Designing a minibinder against a Verrucomicrobiae methyltransferase

The starting design is an 85-residue minibinder that lays its first strand along a strand of the target, a class I SAM-dependent methyltransferase from Verrucomicrobiae, and rests its third helix on the neighbouring surface. All structures here are computed, and each change in binding is a model's prediction for that variant, never a measurement.

Target: MLKNKVFICDTYHHFELPKNALASLSKALRADGEIILVDFKREEGASSDWIMNHVRAGESVFCREIESAGFEKTASYDILKDNYMVRFRKK

Starting design: MPPSFVIILPNTPKAKKLAKKMIKLAKKKYSEEEKPDVPVFFINFKKEVDEDELEEVLEEEKNPEAKLSKKDKKLIKIYEKFILN

A model of the two together, with the target as the first chain:
């Protein structure tokens, strides 16, 4: 069954093969499907040691990966203290 | 056509409690004739869990009626506003 939306929360940074995961999600999503990503803010010099050691990249890198997989960023929200939230649609 | 929402969360007891709430909210928002589909996938990560997170999990197991964390309450509101709507 094709999906309307995918909510990825605190897990994208665990994707060791994000291109493969994103391709699978793209196949599962409707043509007007969306990804909503919530993951940890990561900034060198500001983020905790745990974040720097366990989260492989920050928002800009992950957004680039998702956009490269055929998605378009549509909105960004700052409503969580330690997380960012970004919304994408399937191109 | 029935709505279908994929939820991808960490494989932790805390995330499983959150997912149960999200599924209940979808069934409550969409009536029986709509029958929403909410597949949930739990992603394994390294088995390193910080001490604060472990303590929350153990407390929830002792008291299953314990309230959601502040972040989890905000995640529920995000889910309701941006996923279910």
């Amino acid at each position: 069954m094709l999906k309307n939306k995918v909510f990825i929360c605190d897990t994208y940074h665990h994707f060791e093969l994000p291109k493969n995961a994103l391709a699978s999600l793209s196949k599962a999503l409707r043509a007007d499907g969306e990804i909503i990503l919530v993951d940890f803010k990561r900034e060198e010099g500001a983020s905790s040691d745990w974040i720097m050691n366990h989260v492989r990249a920050g928002e800009s890198v992950f957004c680039r990966e998702i956009e490269s997989a055929g998605f378009e960023k549509t909105a960004s929200y700052d409503i969580l203290k330690d997380n960012y939230m970004v919304r994408f649609r399937k191109k | 056509m029935p709505p279908s929402f994929v939820i991808i969360l960490p494989n932790t007891p805390k995330a499983k409690k959150l997912a149960k709430k999200m599924i209940k909210l979808a069934k409550k928002k969409y009536s029986e004739e709509e029958k929403p589909d909410v597949p949930v996938f739990f992603i394994n990560f390294k088995k390193e869990v910080d001490e604060d997170e472990l303590e929350e999990v153990l407390e929830e197991e002792k008291n299953p009626e314990a309230k959601l964390s502040k972040k989890d309450k905000k995640l529920i509101k995000i889910y309701e506003k941006f996923i279910l709507n």

Binder V6 and I8 pair backbone to backbone with target K5, F7 and C9, extending the target's sheet. The binder's third helix covers a largely hydrophobic patch that includes target F7, C9, I79, L80 and M85. Salt bridges join binder D37 to target K3 and binder K71 to target D10. Each mutant is compared with the parent, the best design so far, and swap positions always refer to the binder.

The first mutant has M to F at position 1, K to E at 74 and F to I at 82. In the parent, M1 grazes target R30, K74 lies against target L80, and F82 packs on target Y77 and M85. The mutant is predicted to bind less avidly. I82 keeps target Y77 but loses M85 and a backbone hydrogen bond to K5, while E74 hardly reaches target L80. Thinner coverage of the patch may explain it.

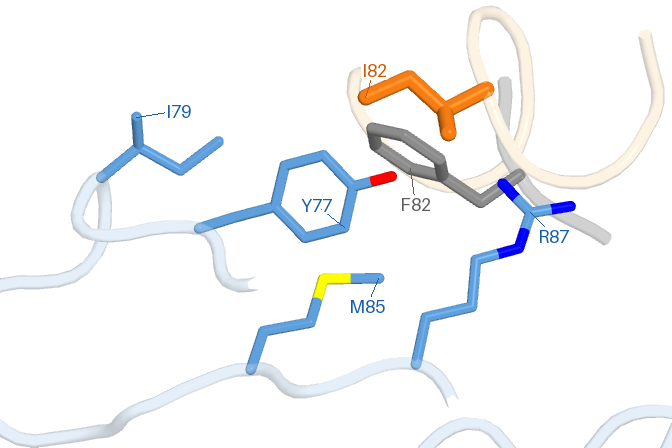
F to I at position 82 near target Y77, I79, M85 and R87, with the old side chain gray, the new one orange and target residues blue. In every panel, a dashed line is a polar contact in that particular model; the discussion ignores those that don't recur across predictions.

Next come P to Y at position 2, I to V at 7 and L to P at 9. P2 and I7 only brush target M1 and F7, while L9 packs on target C9. Against the parent, predicted binding is far weaker. P9 gives up that packing, though its backbone bonds to target T11. Proline lacks an amide hydrogen and suits strands poorly, making it the likeliest cause.

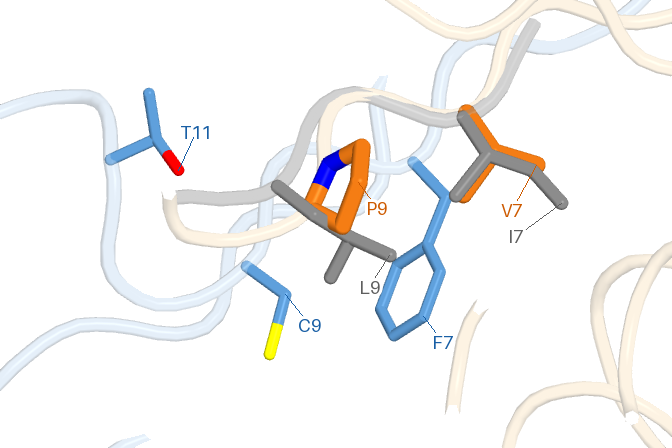
L to P at position 9 and I to V at 7, with target F7, C9 and T11.

Another mutant combines F to T at position 45, K to N at 71 and F to L at 82. F45 rests on target H14, K71 bonds to target D10 and N83, and F82 covers target Y77 and M85. As modelled, this is probably a worse binder. T45 has no steady partner, N71 trades the salt bridge for hydrogen bonds to the backbone of target K81 and D82, and L82 misses target M85. Any of these losses could matter.

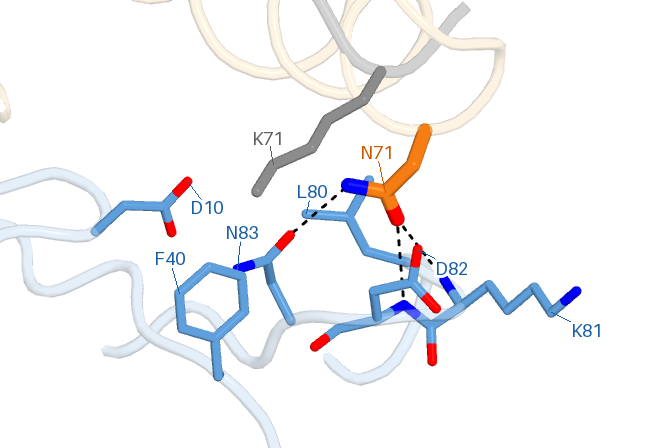
K to N at position 71, with target D10, K81, D82 and N83.

Now take V to K at position 6, L to M at 9 and F to Y at 82, where the old side chains touch target K3 and V6, C9, and Y77 and M85, respectively. The mutant is expected to bind about as well as the parent. K6 preserves the strand pairing, M9 still meets target C9, and Y82 retains the phenylalanine's contacts, suggesting that either aromatic ring serves.

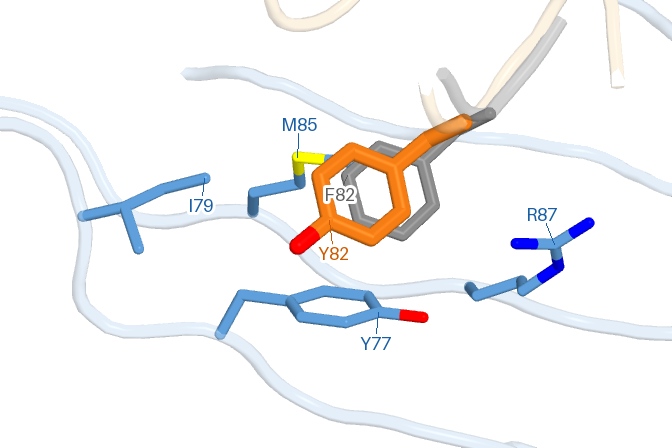
F to Y at position 82, with target Y77, I79, M85 and R87.

The following swaps are L to T at position 9, F to N at 45 and L to E at 75. Both leucines pack on target C9, and F45 on target H14. The prediction is much weaker binding. The pose shifts, N45 has no steady contact, T9 only skims target C9 and T11, and E75 moves to target L80. Polar side chains are presumably poor cover for the cysteine.

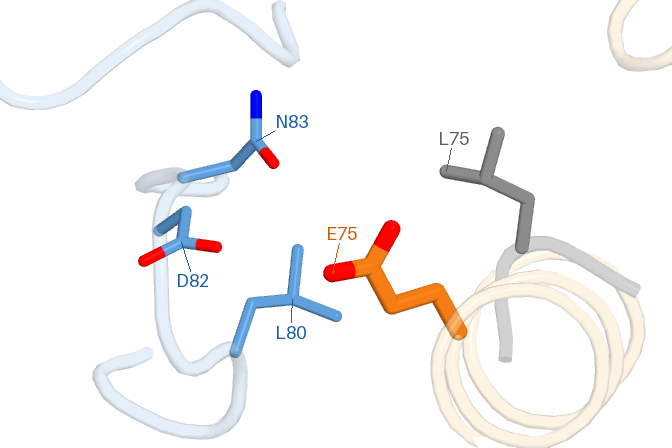
L to E at position 75 near target L80, D82 and N83, with the old binder overlaid on the new pose.

Consider S to R at position 4, L to I at 9 and K to R at 74. S4 touches target M1 and hydrogen-bonds to K3 and N4; L9 meets target C9, and K74 target L80. This is predicted to be a neutral change. R4 pairs through its backbone with target K3 and K5, and R74 keeps target L80 while bonding to the backbone of I79. These may offset the looser contact of I9.

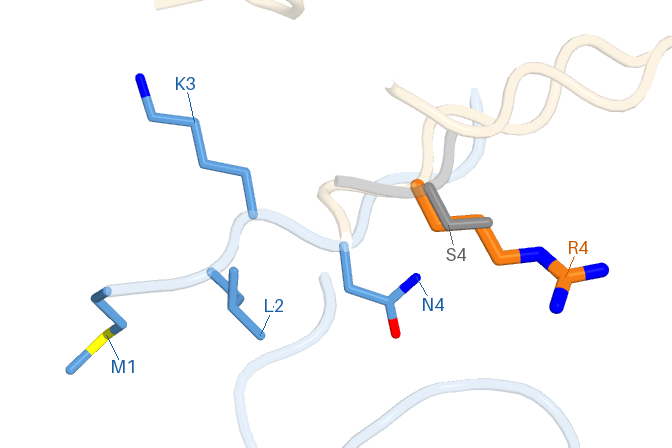
S to R at position 4, with target M1, L2, K3 and N4.

Then come N to E at position 44, F to R at 45 and L to E at 75. N44 has no steady partner, whereas F45 and L75 cover target H14 and C9. The mutant is expected to bind far less avidly. R45 still packs on target H14, but E75 again leaves target C9 for L80, so I suspect the charge placed at a hydrophobic site.

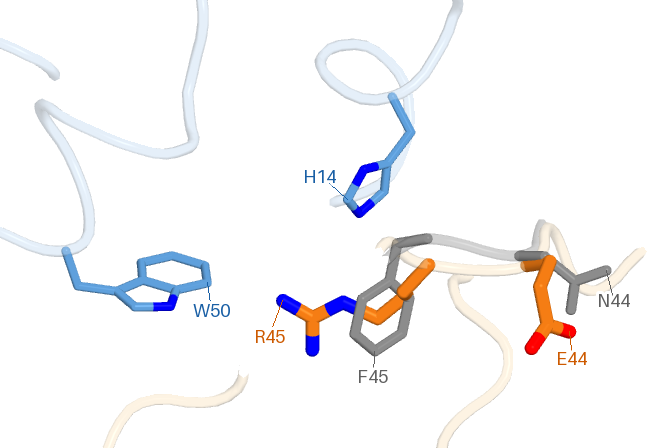
F to R at position 45 and N to E at 44, with target H14 and W50.

The next set is I to Q at position 7, E to H at 48 and N to D at 85. I7 and N85 lightly touch target F7 and K5, and E48 makes no steady contact. Predicted binding is far weaker. The model cannot place the binder reliably, and such slight original contacts do not explain why.

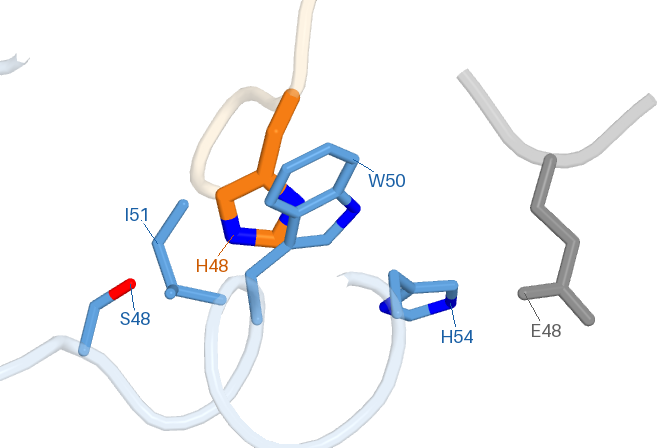
E to H at position 48 near target S48, W50, I51 and H54, with the mutant overlaid on the parent's pose.

Here we have V to I at position 6, I to N at 8 and L to Y at 75. V6 and I8 form the strand pairing, I8 also packs on target V6, I8 and T11, and L75 meets target C9. This is predicted to be a much worse binder. No dependable pose emerges; asparagine may suit the nonpolar strand face badly, or tyrosine may crowd the helix.

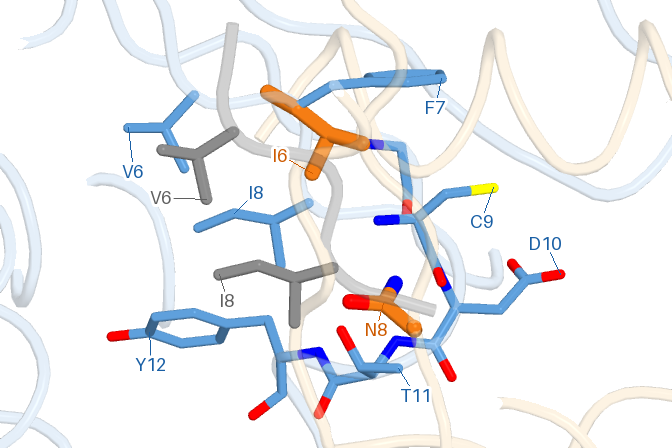
I to N at position 8 and V to I at 6 along target V6 to Y12, with the mutant overlaid on the parent's pose.

Another mutant carries D to I at position 37, F to Q at 45 and I to Y at 83. D37 pairs with target K3, F45 rests on target H14, and I83 packs on target F7 and I36. It is predicted to bind far less avidly. Q45 hydrogen-bonds to target H14 and Y83 spreads onto target K5 and V6, but I37 cannot make the salt bridge. That loss, or the bulk at 83, may outweigh the added contacts.

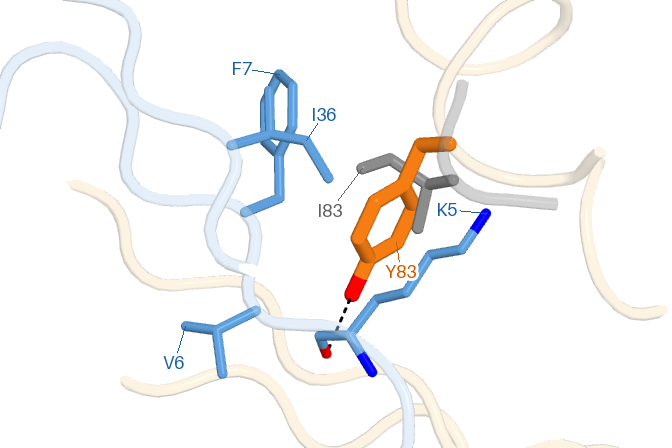
I to Y at position 83, with target K5, V6, F7 and I36.

Next are I to M at position 7, P to F at 10 and N to Y at 85. P10 sits against target D10 and T11, while I7 and N85 graze target F7 and K5. Against the parent, the prediction is far weaker binding. The binder's placement becomes uncertain, so no contacts can be read, though replacing the rigid proline could disturb the strand's end.

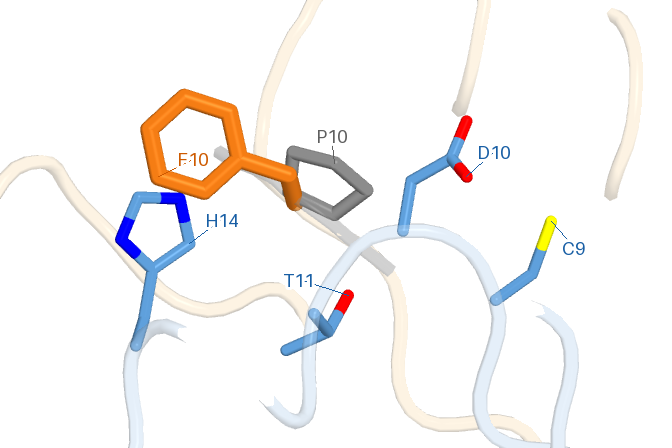
P to F at position 10, with target C9, D10, T11 and H14.

Now come M to N at position 1, K to E at 71 and N to D at 85. M1 and N85 brush target R30 and K5, and K71 bonds to target D10 and N83. As modelled, this is probably a worse binder. D85 gains salt bridges to target K5 and R87, but E71 loses the one to target D10. An acid facing an acid plausibly costs more than the tail gains.

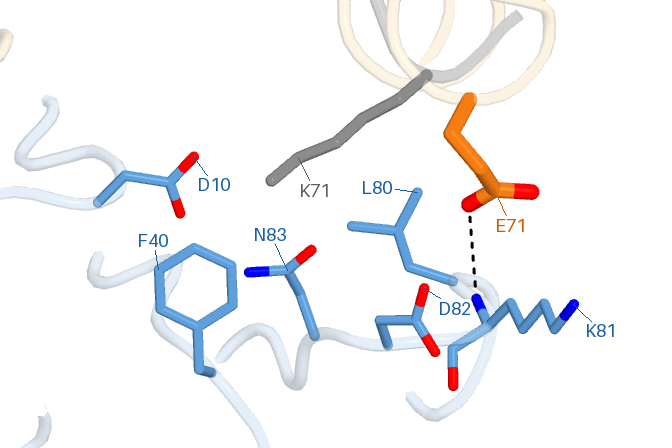
K to E at position 71, with target D10, K81, D82 and N83.

Take I to L at position 8, I to L at 43 and K to R at 71. Both isoleucines touch target T11, I8 also meets target V6 and I8, and K71 pairs with target D10. The mutant is expected to bind about as avidly as the parent. L8 reaches target L25, L43 eases away from target T11, and R71 keeps the salt bridge, suggesting that positive charge is what counts there.

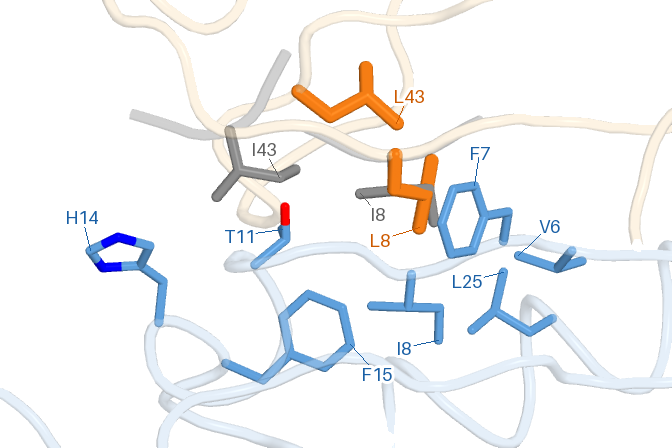
I to L at positions 8 and 43, with target V6, I8, T11 and L25.

The next mutant has D to A at position 37, F to M at 45 and L to Q at 75, whose original partners are target K3, H14 and C9, respectively. Computed binding is much weaker. A37 and M45 make no steady contact, and Q75 turns to target L80 and N83. With all those original contacts gone, the cause cannot be narrowed.

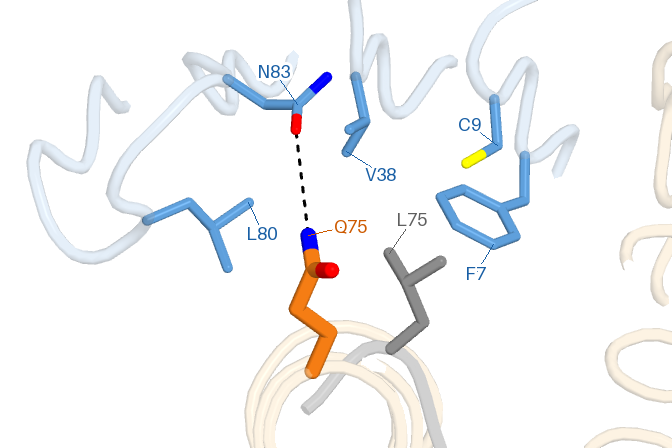
L to Q at position 75, with target F7, C9, V38, L80 and N83.

Then we have P to L at position 2, I to L at 8 and I to M at 78. P2 grazes target M1, I8 packs on target V6, I8 and T11, and I78 on target I79, L80 and M85. This is predicted to be a poorer binder. L8 keeps the pairing but stops packing on target T11, and M78 loses target L80. Since L8 was tolerated earlier, I lean toward position 78 as the cause.

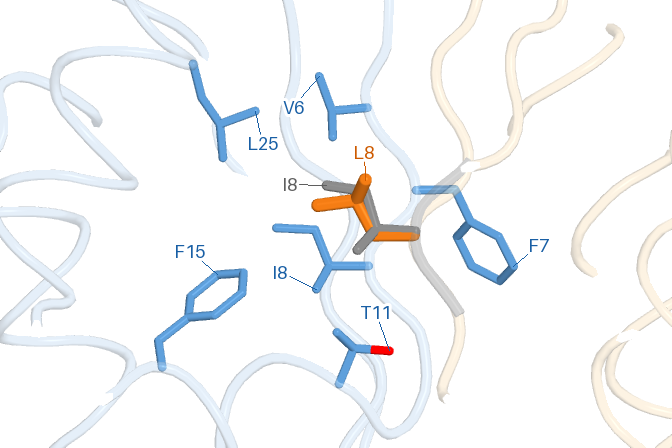
I to L at position 8, with target V6, I8, T11 and L25.

Consider M to S at position 1, V to I at 6 and I to V at 83. M1 brushes target R30, V6 packs on target K3 and V6, and I83 on target F7 and I36. The mutant is predicted to bind more avidly, and it becomes the parent with all three swaps. I6 and V83 keep their predecessors' packing partners, and binder Y79 now meets target F7. The smaller valine may let the helix settle, though no swap is isolated.

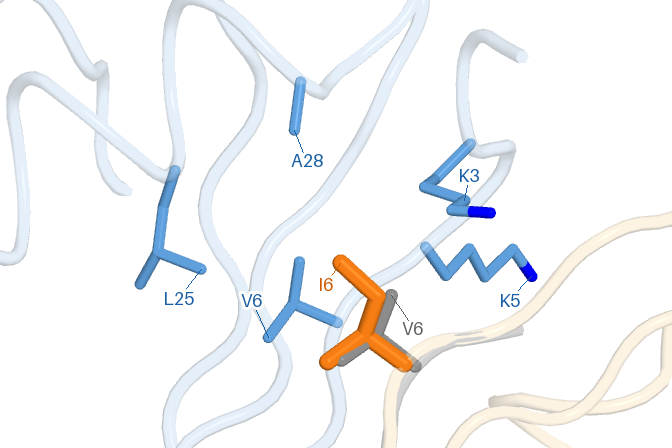
V to I at position 6, with target K3, K5, V6, L25 and A28.

On this parent come I to F at position 8, P to H at 10 and K to V at 71. I8 here touches target V6, I8, T11 and L25, P10 lies on target D10 and T11, and K71 pairs with target D10. The prediction is weaker binding. F8 reaches target F15 and H10 bonds to the backbone of target D10, but V71 has no steady partner. Losing the salt bridge again seems a likely cost.

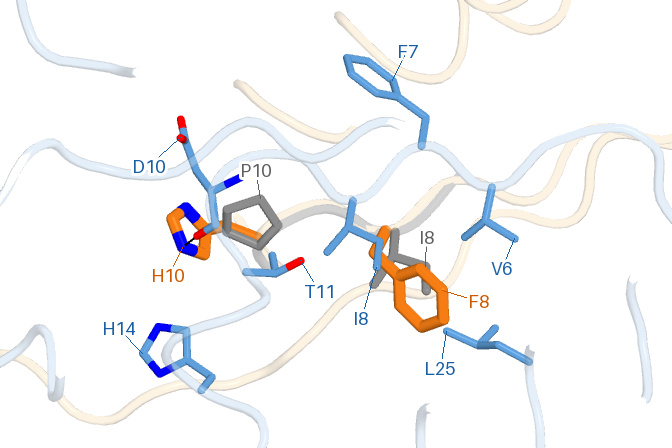
I to F at position 8 and P to H at 10, with target I8, D10, T11 and L25.

Next are I to V at position 7, P to A at 39 and Y to F at 79. I7 and P39 only skim target F7 and K3, while Y79 packs on target F7. As modelled, this is probably a better binder, and all three swaps carry forward. Both V7 and F79 pack on target F7, and binder K47 reaches target H54. A snugger, less polar setting for that target ring is a reasonable explanation.

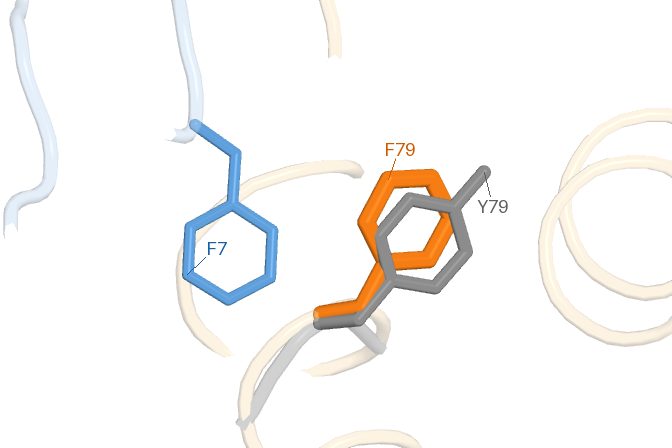
Y to F at position 79, with target F7.

Now take L to I at position 9, D to I at 50 and V to W at 83, where the old residues pack on target C9, W50 and F7, respectively. The mutant is expected to bind far less avidly. I9 keeps target C9, I50 loses target W50, and W83 extends to target K5 and I36 as the pose shifts. Like the earlier tyrosine, tryptophan may be too large here.

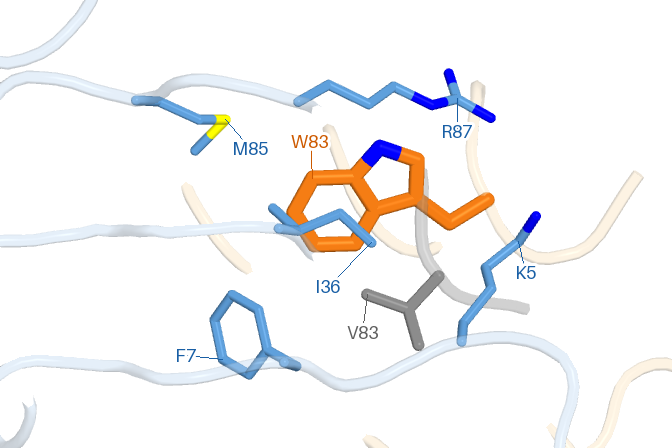
V to W at position 83, with target K5, F7, I36, M85 and R87.

The best design therefore carries S1, I6, V7, A39, F79 and V83. Its modelled interface is confident, and it is predicted to bind far better than the start.

Final design: SPPSFIVILPNTPKAKKLAKKMIKLAKKKYSEEEKPDVAVFFINFKKEVDEDELEEVLEEEKNPEAKLSKKDKKLIKIFEKFVLN

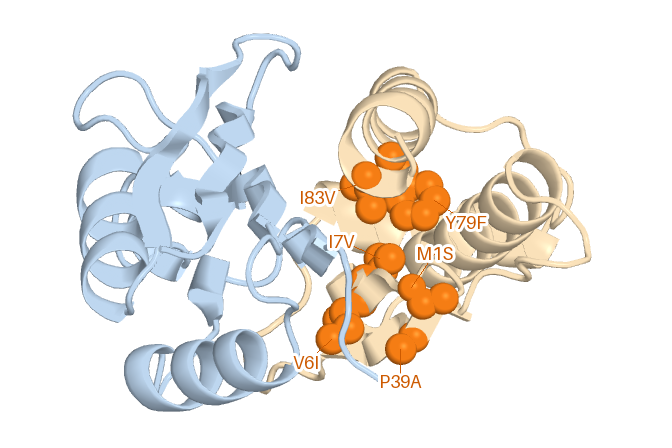
The final complex, with the target pale blue, the binder pale orange and side chains that differ from the start as orange spheres.

The predictions favor a binder that pairs with target K5, F7 and C9 through positions 6 and 8, with an aliphatic side chain at 8 and proline retained at 10. Around target F7 they favor compact V7 and V83 alongside F79, and over target C9, leucine at 75 and a nonpolar residue such as leucine or methionine at 9. Binder I78 and an aromatic ring at 82 cover target M85, and lysine or arginine at 71 complements target D10. Binder F45 against target H14 and D37 against target K3 also look worth keeping.

They disfavor proline at 9, polar residues at 8 or 75, loss of the positive charge at 71, and large rings at 83. Because the swaps always come in groups, these preferences remain inferences.